Nanobody substitutions against an Actinomycetaceae toxin

This site on the toxin component of an Actinomycetaceae toxin-antitoxin system poses a mixed chemical problem. Aromatic and aliphatic side chains lie beside histidines, charged groups and exposed backbone, so a binder has to cover nonpolar surface while replacing the hydrogen bonds that polar groups make with water.

Target sequence: MRFEFTDSADKHGIPHADAEYAVMHHVDYEILHPRRPGEQSFMFVGLPHALARRYLEVGVAVDGRGRRIVFHAMEVTDLYRHLLPPTDQ

Starting nanobody (VHH): EVQLVESGGGVVQPGRSLRLSCAASGFTISSYGMHWVRQAPGKGLEWIGWILMAGLTMYNPSLKSLVTISRDDSTNTLYLQMNSLRAEDTAIYYCAREMRNRSRHRFDYWGKGTLVTVSS

The two are predicted to dock like this:
């Protein structure tokens, strides 16, 4: 699976591999309002690797051609903390 | 009650394609993340990929060009399309339902599996 990354996804210095891992091994996700007609958008929450303790939030859009576009990646914020396991909120 | 029943396994020649089915009952398949996992003889479990409620798919990078996951919501059935099969793809193939809001990834229900043998 190939992800494409926007400039906005790089703003918080999250390595692409860490963002991809968090999506692939997410603990939960939320479906977002589409950014554009014909797109599906998701906010995934997950760890950047198996032994990590800090969760990421990673925004992914899937466009009409099926491309997976990471548009956002950073440490989880209060807006998405409800997606974490109860013991980690 | 929740059941997952895999089918479509069998003996197939190398280089051929095969589509496996996972019939779900007791729940709406589109309301959960669904996974395919396999276990080759004498080996541990190998994750193949998932499909989420909204239809987004993700695959094990080592398999991504060889497999496709889909589902048919009208028949409540999950599918695994496998192409260019090799002897190392010989395994029992399972479908599994993803649990949400957990402290670790794990599945709450598994099928009993379907055996795929890739052999001349």
């Amino acid at each position: 699976m190939r992800f494409e990354f926007t400039d906005s996804a790089d703003k918080h210095g999250i390595p692409h591999a860490d963002a991809e891992y968090a999506v692939m091994h997410h603990v939960d996700y939320e479906i977002l309002h589409p950014r554009r007609p014909g797109e599906q958008s998701f906010m995934f929450v997950g760890l950047p690797h198996a032994l990590a303790r800090r969760y990421l939030e990673v925004g992914v859009a899937v466009d009409g051609r099926g491309r997976r576009i990471v548009f956002h990646a950073m440490e989880v914020t209060d807006l998405y903390r409800h997606l974490l396991p109860p013991t980690d909120q | 009650e929740v059941q997952l029943v895999e089918s479509g396994g069998g003996v197939v020649q190398p280089g051929r394609s095969l589509r496996l089915s996972c019939a779900a009952s007791g729940f709406t398949i589109s309301s959960y993340g669904m996974h395919w996992v396999r276990q080759a003889p004498g080996k541990g479990l190998e994750w193949i990929g998932w499909i989420l409620m909204a239809g987004l798919t993700m695959y094990n990078p080592s398999l991504k060009s060889l497999v496709t996951i889909s589902r048919d919501d009208s028949t409540n059935t999950l599918y695994l399309q496998m192409n260019s099969l090799r002897a190392e793809d010989t395994a029992i193939y399972y479908c599994a339902r993803e649990m949400r809001n957990r402290s670790r990834h794990r599945f709450d229900y598994w099928g009993k599996g379907t055996l795929v043998t890739v052999s001349s």

All structures and effects here come from computational prediction, not measurement. Numbering is sequential along each chain and follows no antibody scheme. Substitutions are always in the binder, and each candidate is built on and compared with the current lead, initially the starting nanobody.

1. The predicted effect of S103M is that binding gets neither stronger nor weaker. The CDR3 serine only grazes target P85 and T87, and methionine finds no lasting partner, so its extra nonpolar surface apparently goes unused. S103 stays.

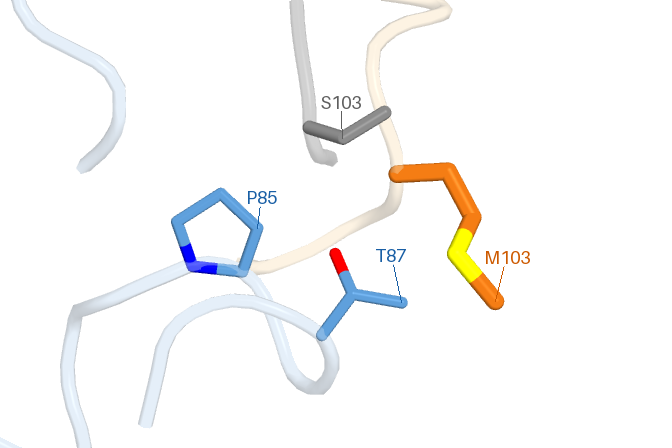
S103M near target P85 and T87, with the old side chain gray, the new one orange and target residues blue. Here and below, any dashes link polar atoms that lie close in one sampled model; the text counts only contacts that most of the models share.

2. The R102K variant is predicted to bind about as well as the current lead. The CDR3 arginine hydrogen-bonds to the backbone of target V27, whereas lysine keeps the charge but merely brushes target H82, L84 and P86. The arginine's bond seems to add little. The lead is unchanged.

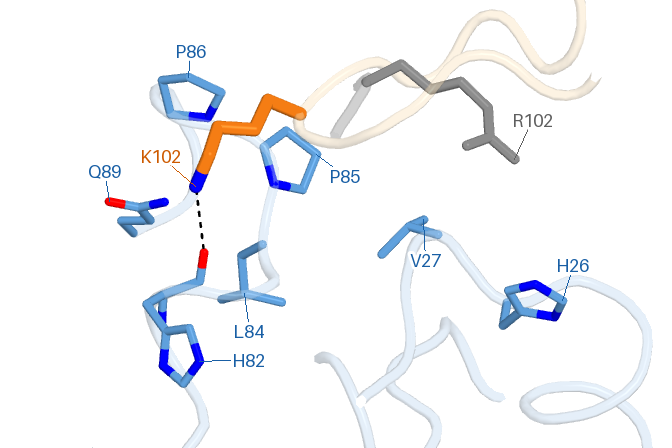
R102K among target V27, H82, L84 and P86.

3. Consider M53P+M58F, which is expected to hurt binding. In CDR2, M53 rests against target Y29 and bonds to it through its own backbone, while M58 covers target M1, F3 and M24. The variant cannot be placed reliably. Proline's restricted backbone or phenylalanine's rigid ring could be responsible, and neither is kept.

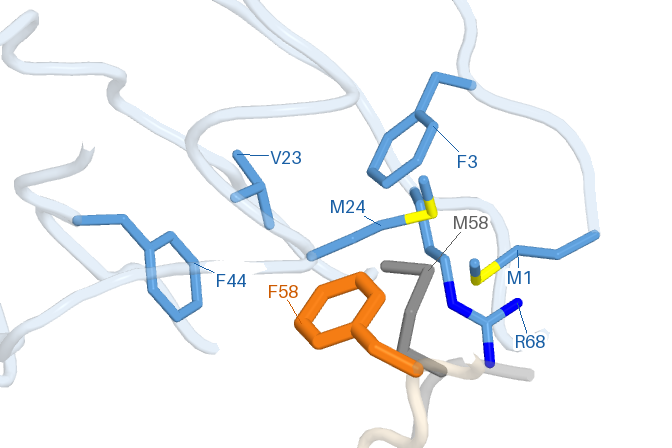
M58F with target M1, F3, V23 and M24.

4. The E98N+H105W variant is modelled as binding far less tightly than the current lead. Both CDR3 residues hydrogen-bond to target H26, E98 to its side chain and H105 to its backbone. Removing a carboxylate and adding a bulky indole may disrupt this arrangement, but no dependable pose emerges and the effects cannot be separated. Both are dropped.

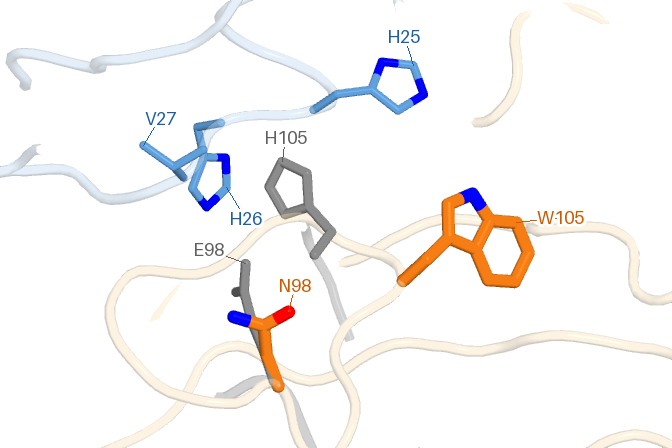
E98N+H105W laid onto the earlier design's pose, beside target H25, H26 and V27.

5. The predicted outcome of T57N+R102H is a more stable complex. In CDR2, N57 retains the bond from its backbone to target R68 and adds one from its side-chain amide. In CDR3, H102 gives up arginine's bond to the target V27 backbone and sits loosely by target D28, P85 and P86. Either substitution could account for the gain, and the pair becomes the current lead.

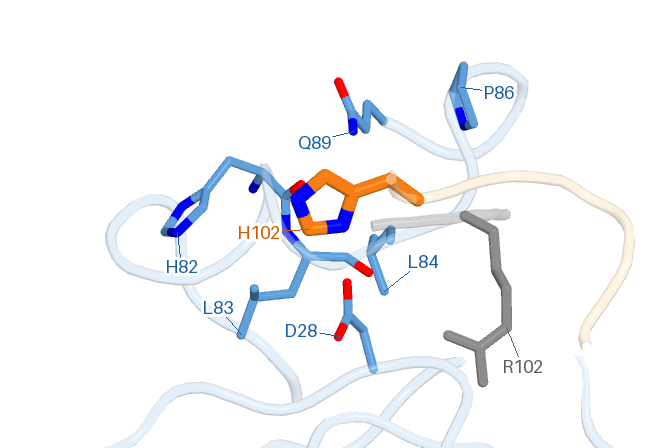
R102H near target D28, L83, L84 and P86, with the old binder laid onto the new pose.

6. After R106S, the binder is expected to hold the target more tightly than the current lead does. The CDR3 arginine hydrogen-bonds to the backbone and side chain of target H26, while serine makes no persistent contact. Elsewhere, binder W47 gains packing against target H25, and binder W50 against target M24. Removing a long, charged side chain may let the surrounding surface settle. R106S is carried forward.

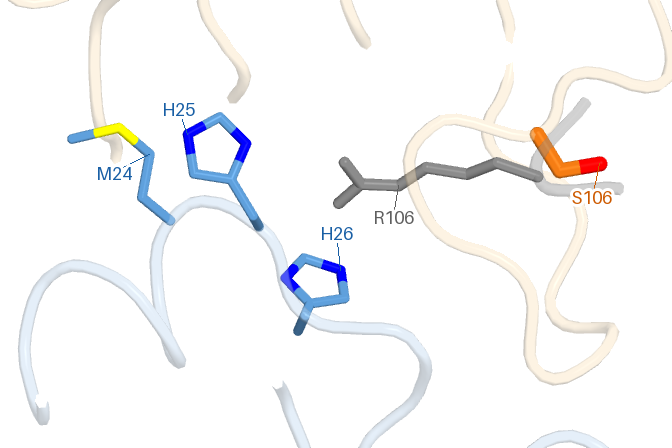
R106S beside target M24, H25 and H26.

7. Y59L is predicted to make binding much weaker. The CDR2 tyrosine lies against target M1, whereas leucine only skims target M24, and binder W47 loses its packing with target H25. The ring may support this edge of the interface, although these modest contact changes hardly explain so large a drop. Y59 stays.

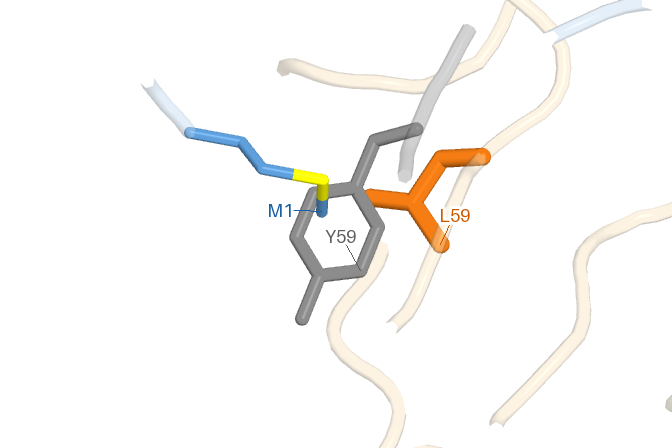
Y59L next to target M1.

8. The N57T variant is predicted to bind far worse. In the current lead, N57 touches target M1 and bonds through its backbone to target R68. Restoring threonine leaves the pose uncertain. This reversal isolates asparagine as valuable in the present background, perhaps because its amide suits the space near R68 better than a beta-branched side chain. N57 stays.

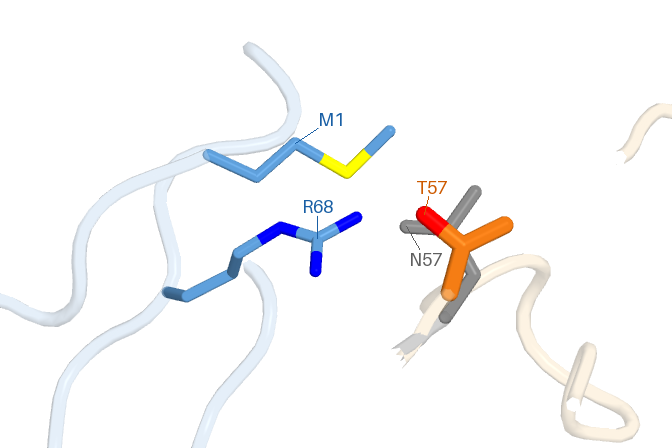
N57T laid onto the earlier design's pose, with target M1 and R68.

9. Consider R100N+R104K, which is expected to hurt binding severely. In CDR3, R100 forms a salt bridge with target D28, lies against target Y29 and bonds to its backbone. Binder R104 bonds to target H25 and packs against it and V27. Asparagine lacks arginine's charge and reach, and lysine lacks its flat guanidinium group. Either loss could matter, and the variant has no reliable pose. Both arginines stay.

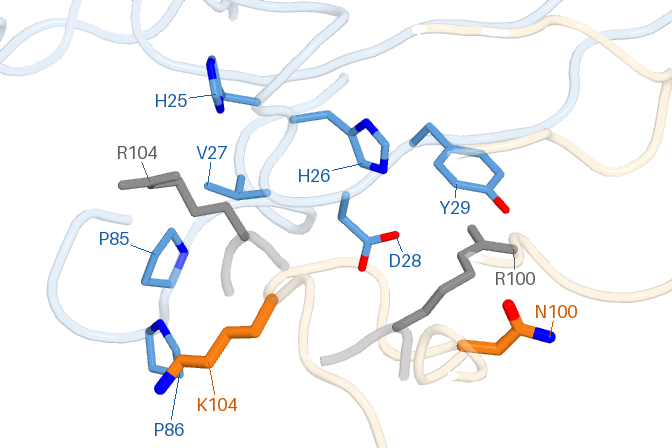
R100N+R104K laid onto the earlier design's pose, along target H25, V27, D28 and Y29.

10. The H102F variant is modelled as binding far less tightly than the current lead. H102 now hydrogen-bonds to target D28 and the L83 backbone while nestling against target L83, L84 and P85. Phenylalanine offers a ring without nitrogens and gives no trustworthy placement, suggesting that histidine's polar atoms matter. H102 stays.

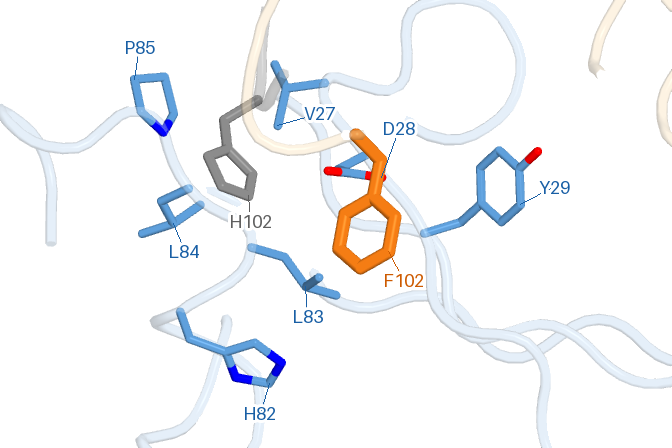
H102F laid onto the earlier design's pose, among target D28, L83, L84 and P85.

11. The predicted outcome of E98V is a much less stable complex. E98 rests against target H26 and hydrogen-bonds to it. Valine is shorter and has no side-chain acceptor, so it probably leaves that histidine without a partner, though the variant's pose is unresolved. E98 stays.

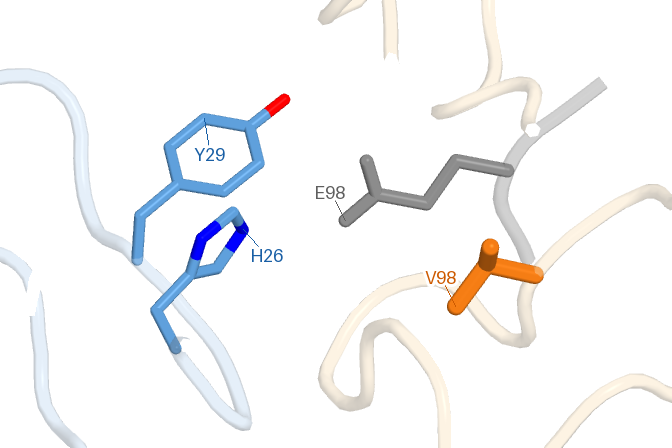
E98V beside target H26 and Y29.

12. After H105I, the binder is expected to hold the target far more loosely. In the current lead, H105 bonds to the backbone of target M24 and leans on target H25. Isoleucine supplies neither a flat ring nor a side-chain donor, which may explain why no convincing pose forms. H105 stays.

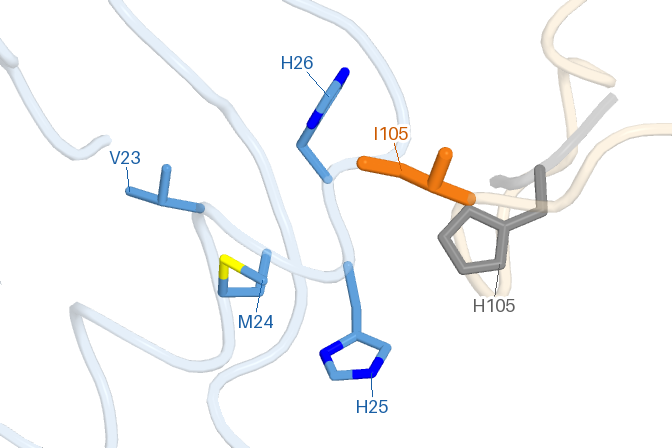
H105I with target M24, H25 and H26.

13. I29F is predicted to make binding stronger. Neither residue at this CDR1 position makes sustained contact with the target. Elsewhere, binder L52 gains packing with target F42, and binder E98 shifts its packing from target H26 to Y29, where it also gains a hydrogen bond. The effect appears indirect, perhaps through the larger ring repositioning neighbouring loops. I29F joins the current lead.

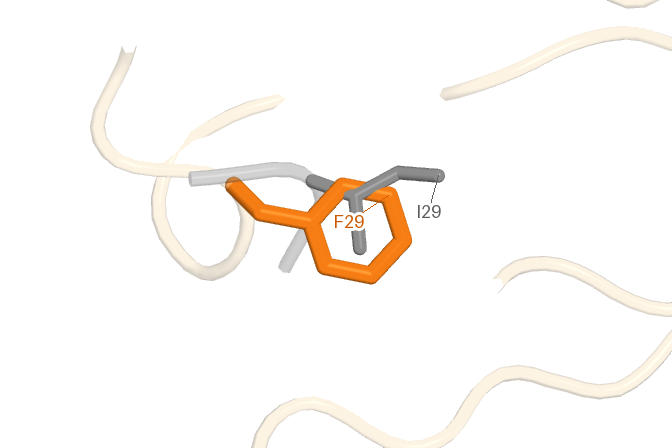
I29F, with no target residue close enough to be drawn.

14. The R100K variant is predicted to bind far worse. Lysine preserves the positive charge, yet loses the salt bridge to target D28 and the packing and backbone bond at target Y29. Binder A54 and L56 also lose some nonpolar contact. Charge alone seems insufficient here, where arginine's reach and spread of donors can engage neighbouring groups together. R100 stays.

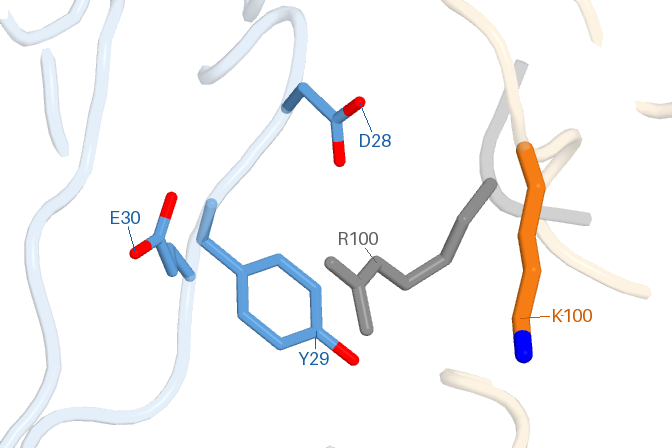
R100K beside target D28, Y29 and E30.

15. Consider H102V, which is expected to hurt binding greatly. Histidine bonds to target D28 and the L83 backbone, packs along target L83 to P85, and pairs its backbone with that of target V27. Valine makes only glancing contact with V27 and P85. As with phenylalanine, a nonpolar side chain seems unable to anchor this part of CDR3. H102 stays.

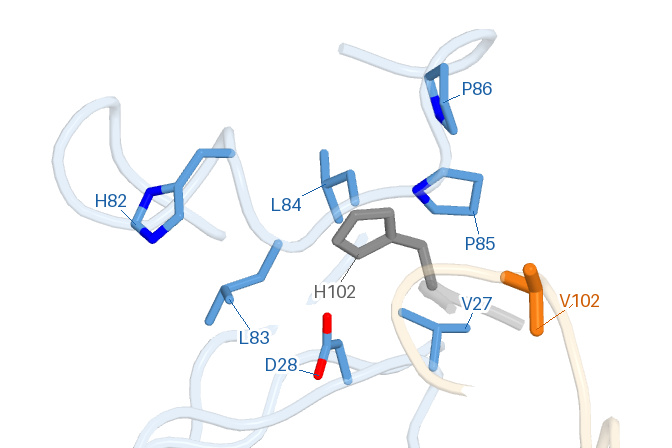
H102V among target V27, D28, L83 and P85.

16. The L56F+M58F variant is modelled as binding less tightly than the current lead. In CDR2, F56 keeps leucine's contacts with target F3, F42, F44, V60, V62 and R68 and adds V23. Binder F58 covers target F3, V23 and M24 as methionine does, while binder A54 loses touch with target V62. Crowding is plausible, but the contacts give no clear cause. Neither substitution is kept.

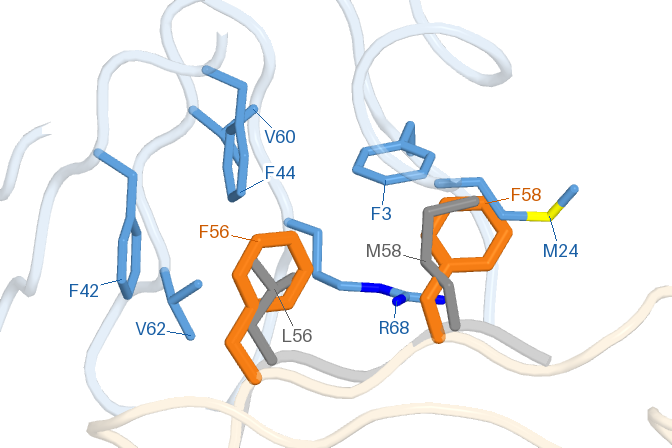
L56F+M58F against target F3, M24, F42, F44 and V62.

17. The predicted outcome of M58F+S103G is a much less stable complex. F58 retains methionine's partners and also reaches target E20. G103 loses serine's backbone pairing with target V27, and binder H102 loses its bonds to target V27, D28 and L83. Glycine's flexibility may loosen CDR3, but neither substitution is tested alone. The lead is unchanged.

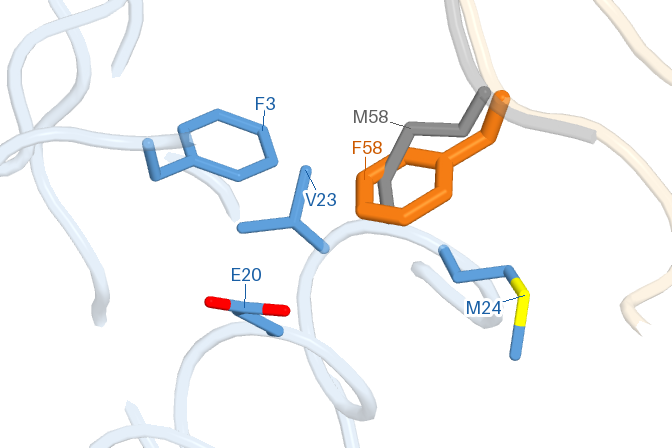
M58F with target F3, E20, V23 and M24.

The best design is candidate 13, which carries I29F+T57N+R102H+R106S. It is predicted to bind far better than the starting nanobody, and its interface is modelled with confidence.

Final sequence: EVQLVESGGGVVQPGRSLRLSCAASGFTFSSYGMHWVRQAPGKGLEWIGWILMAGLNMYNPSLKSLVTISRDDSTNTLYLQMNSLRAEDTAIYYCAREMRNHSRHSFDYWGKGTLVTVSS

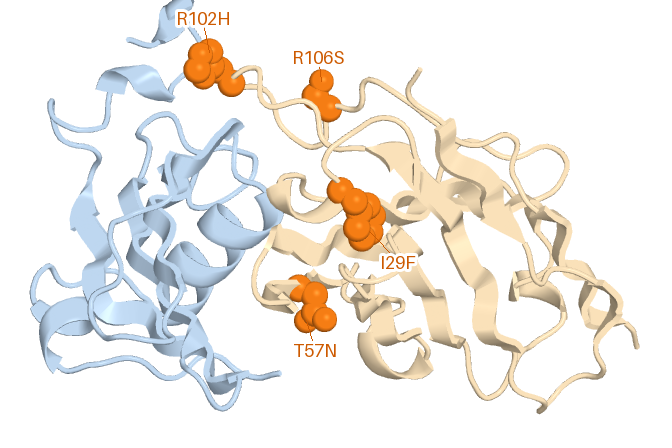
The whole final complex, with the target pale blue, the binder pale orange and the side chains that differ from the start as orange spheres.

Against this target, the predictions favor a largely nonpolar CDR2 and a polar CDR3. Binder W50, L52, M53, L56 and M58 cover the surface around target F3, V23, M24, Y29, F42 and F44. At its edge, asparagine is preferred to threonine at binder position 57, beside target R68, and tyrosine to leucine at 59. Phenylalanine at 29 and serine at 106 appear to help indirectly.

In CDR3, the favored side chains make specific hydrogen bonds: glutamate at 98 for target H26 and Y29, arginine at 100 for target D28 and the Y29 backbone, histidine at 102 for target D28 and the L83 backbone, and histidine at 105 for the target M24 backbone. The predictions argue against nonpolar replacements at 98, 102 and 105, and even against lysine at 100. Proline at 53, phenylalanine at 56 or 58 and glycine at 103 also merit caution, though that evidence comes only from paired substitutions.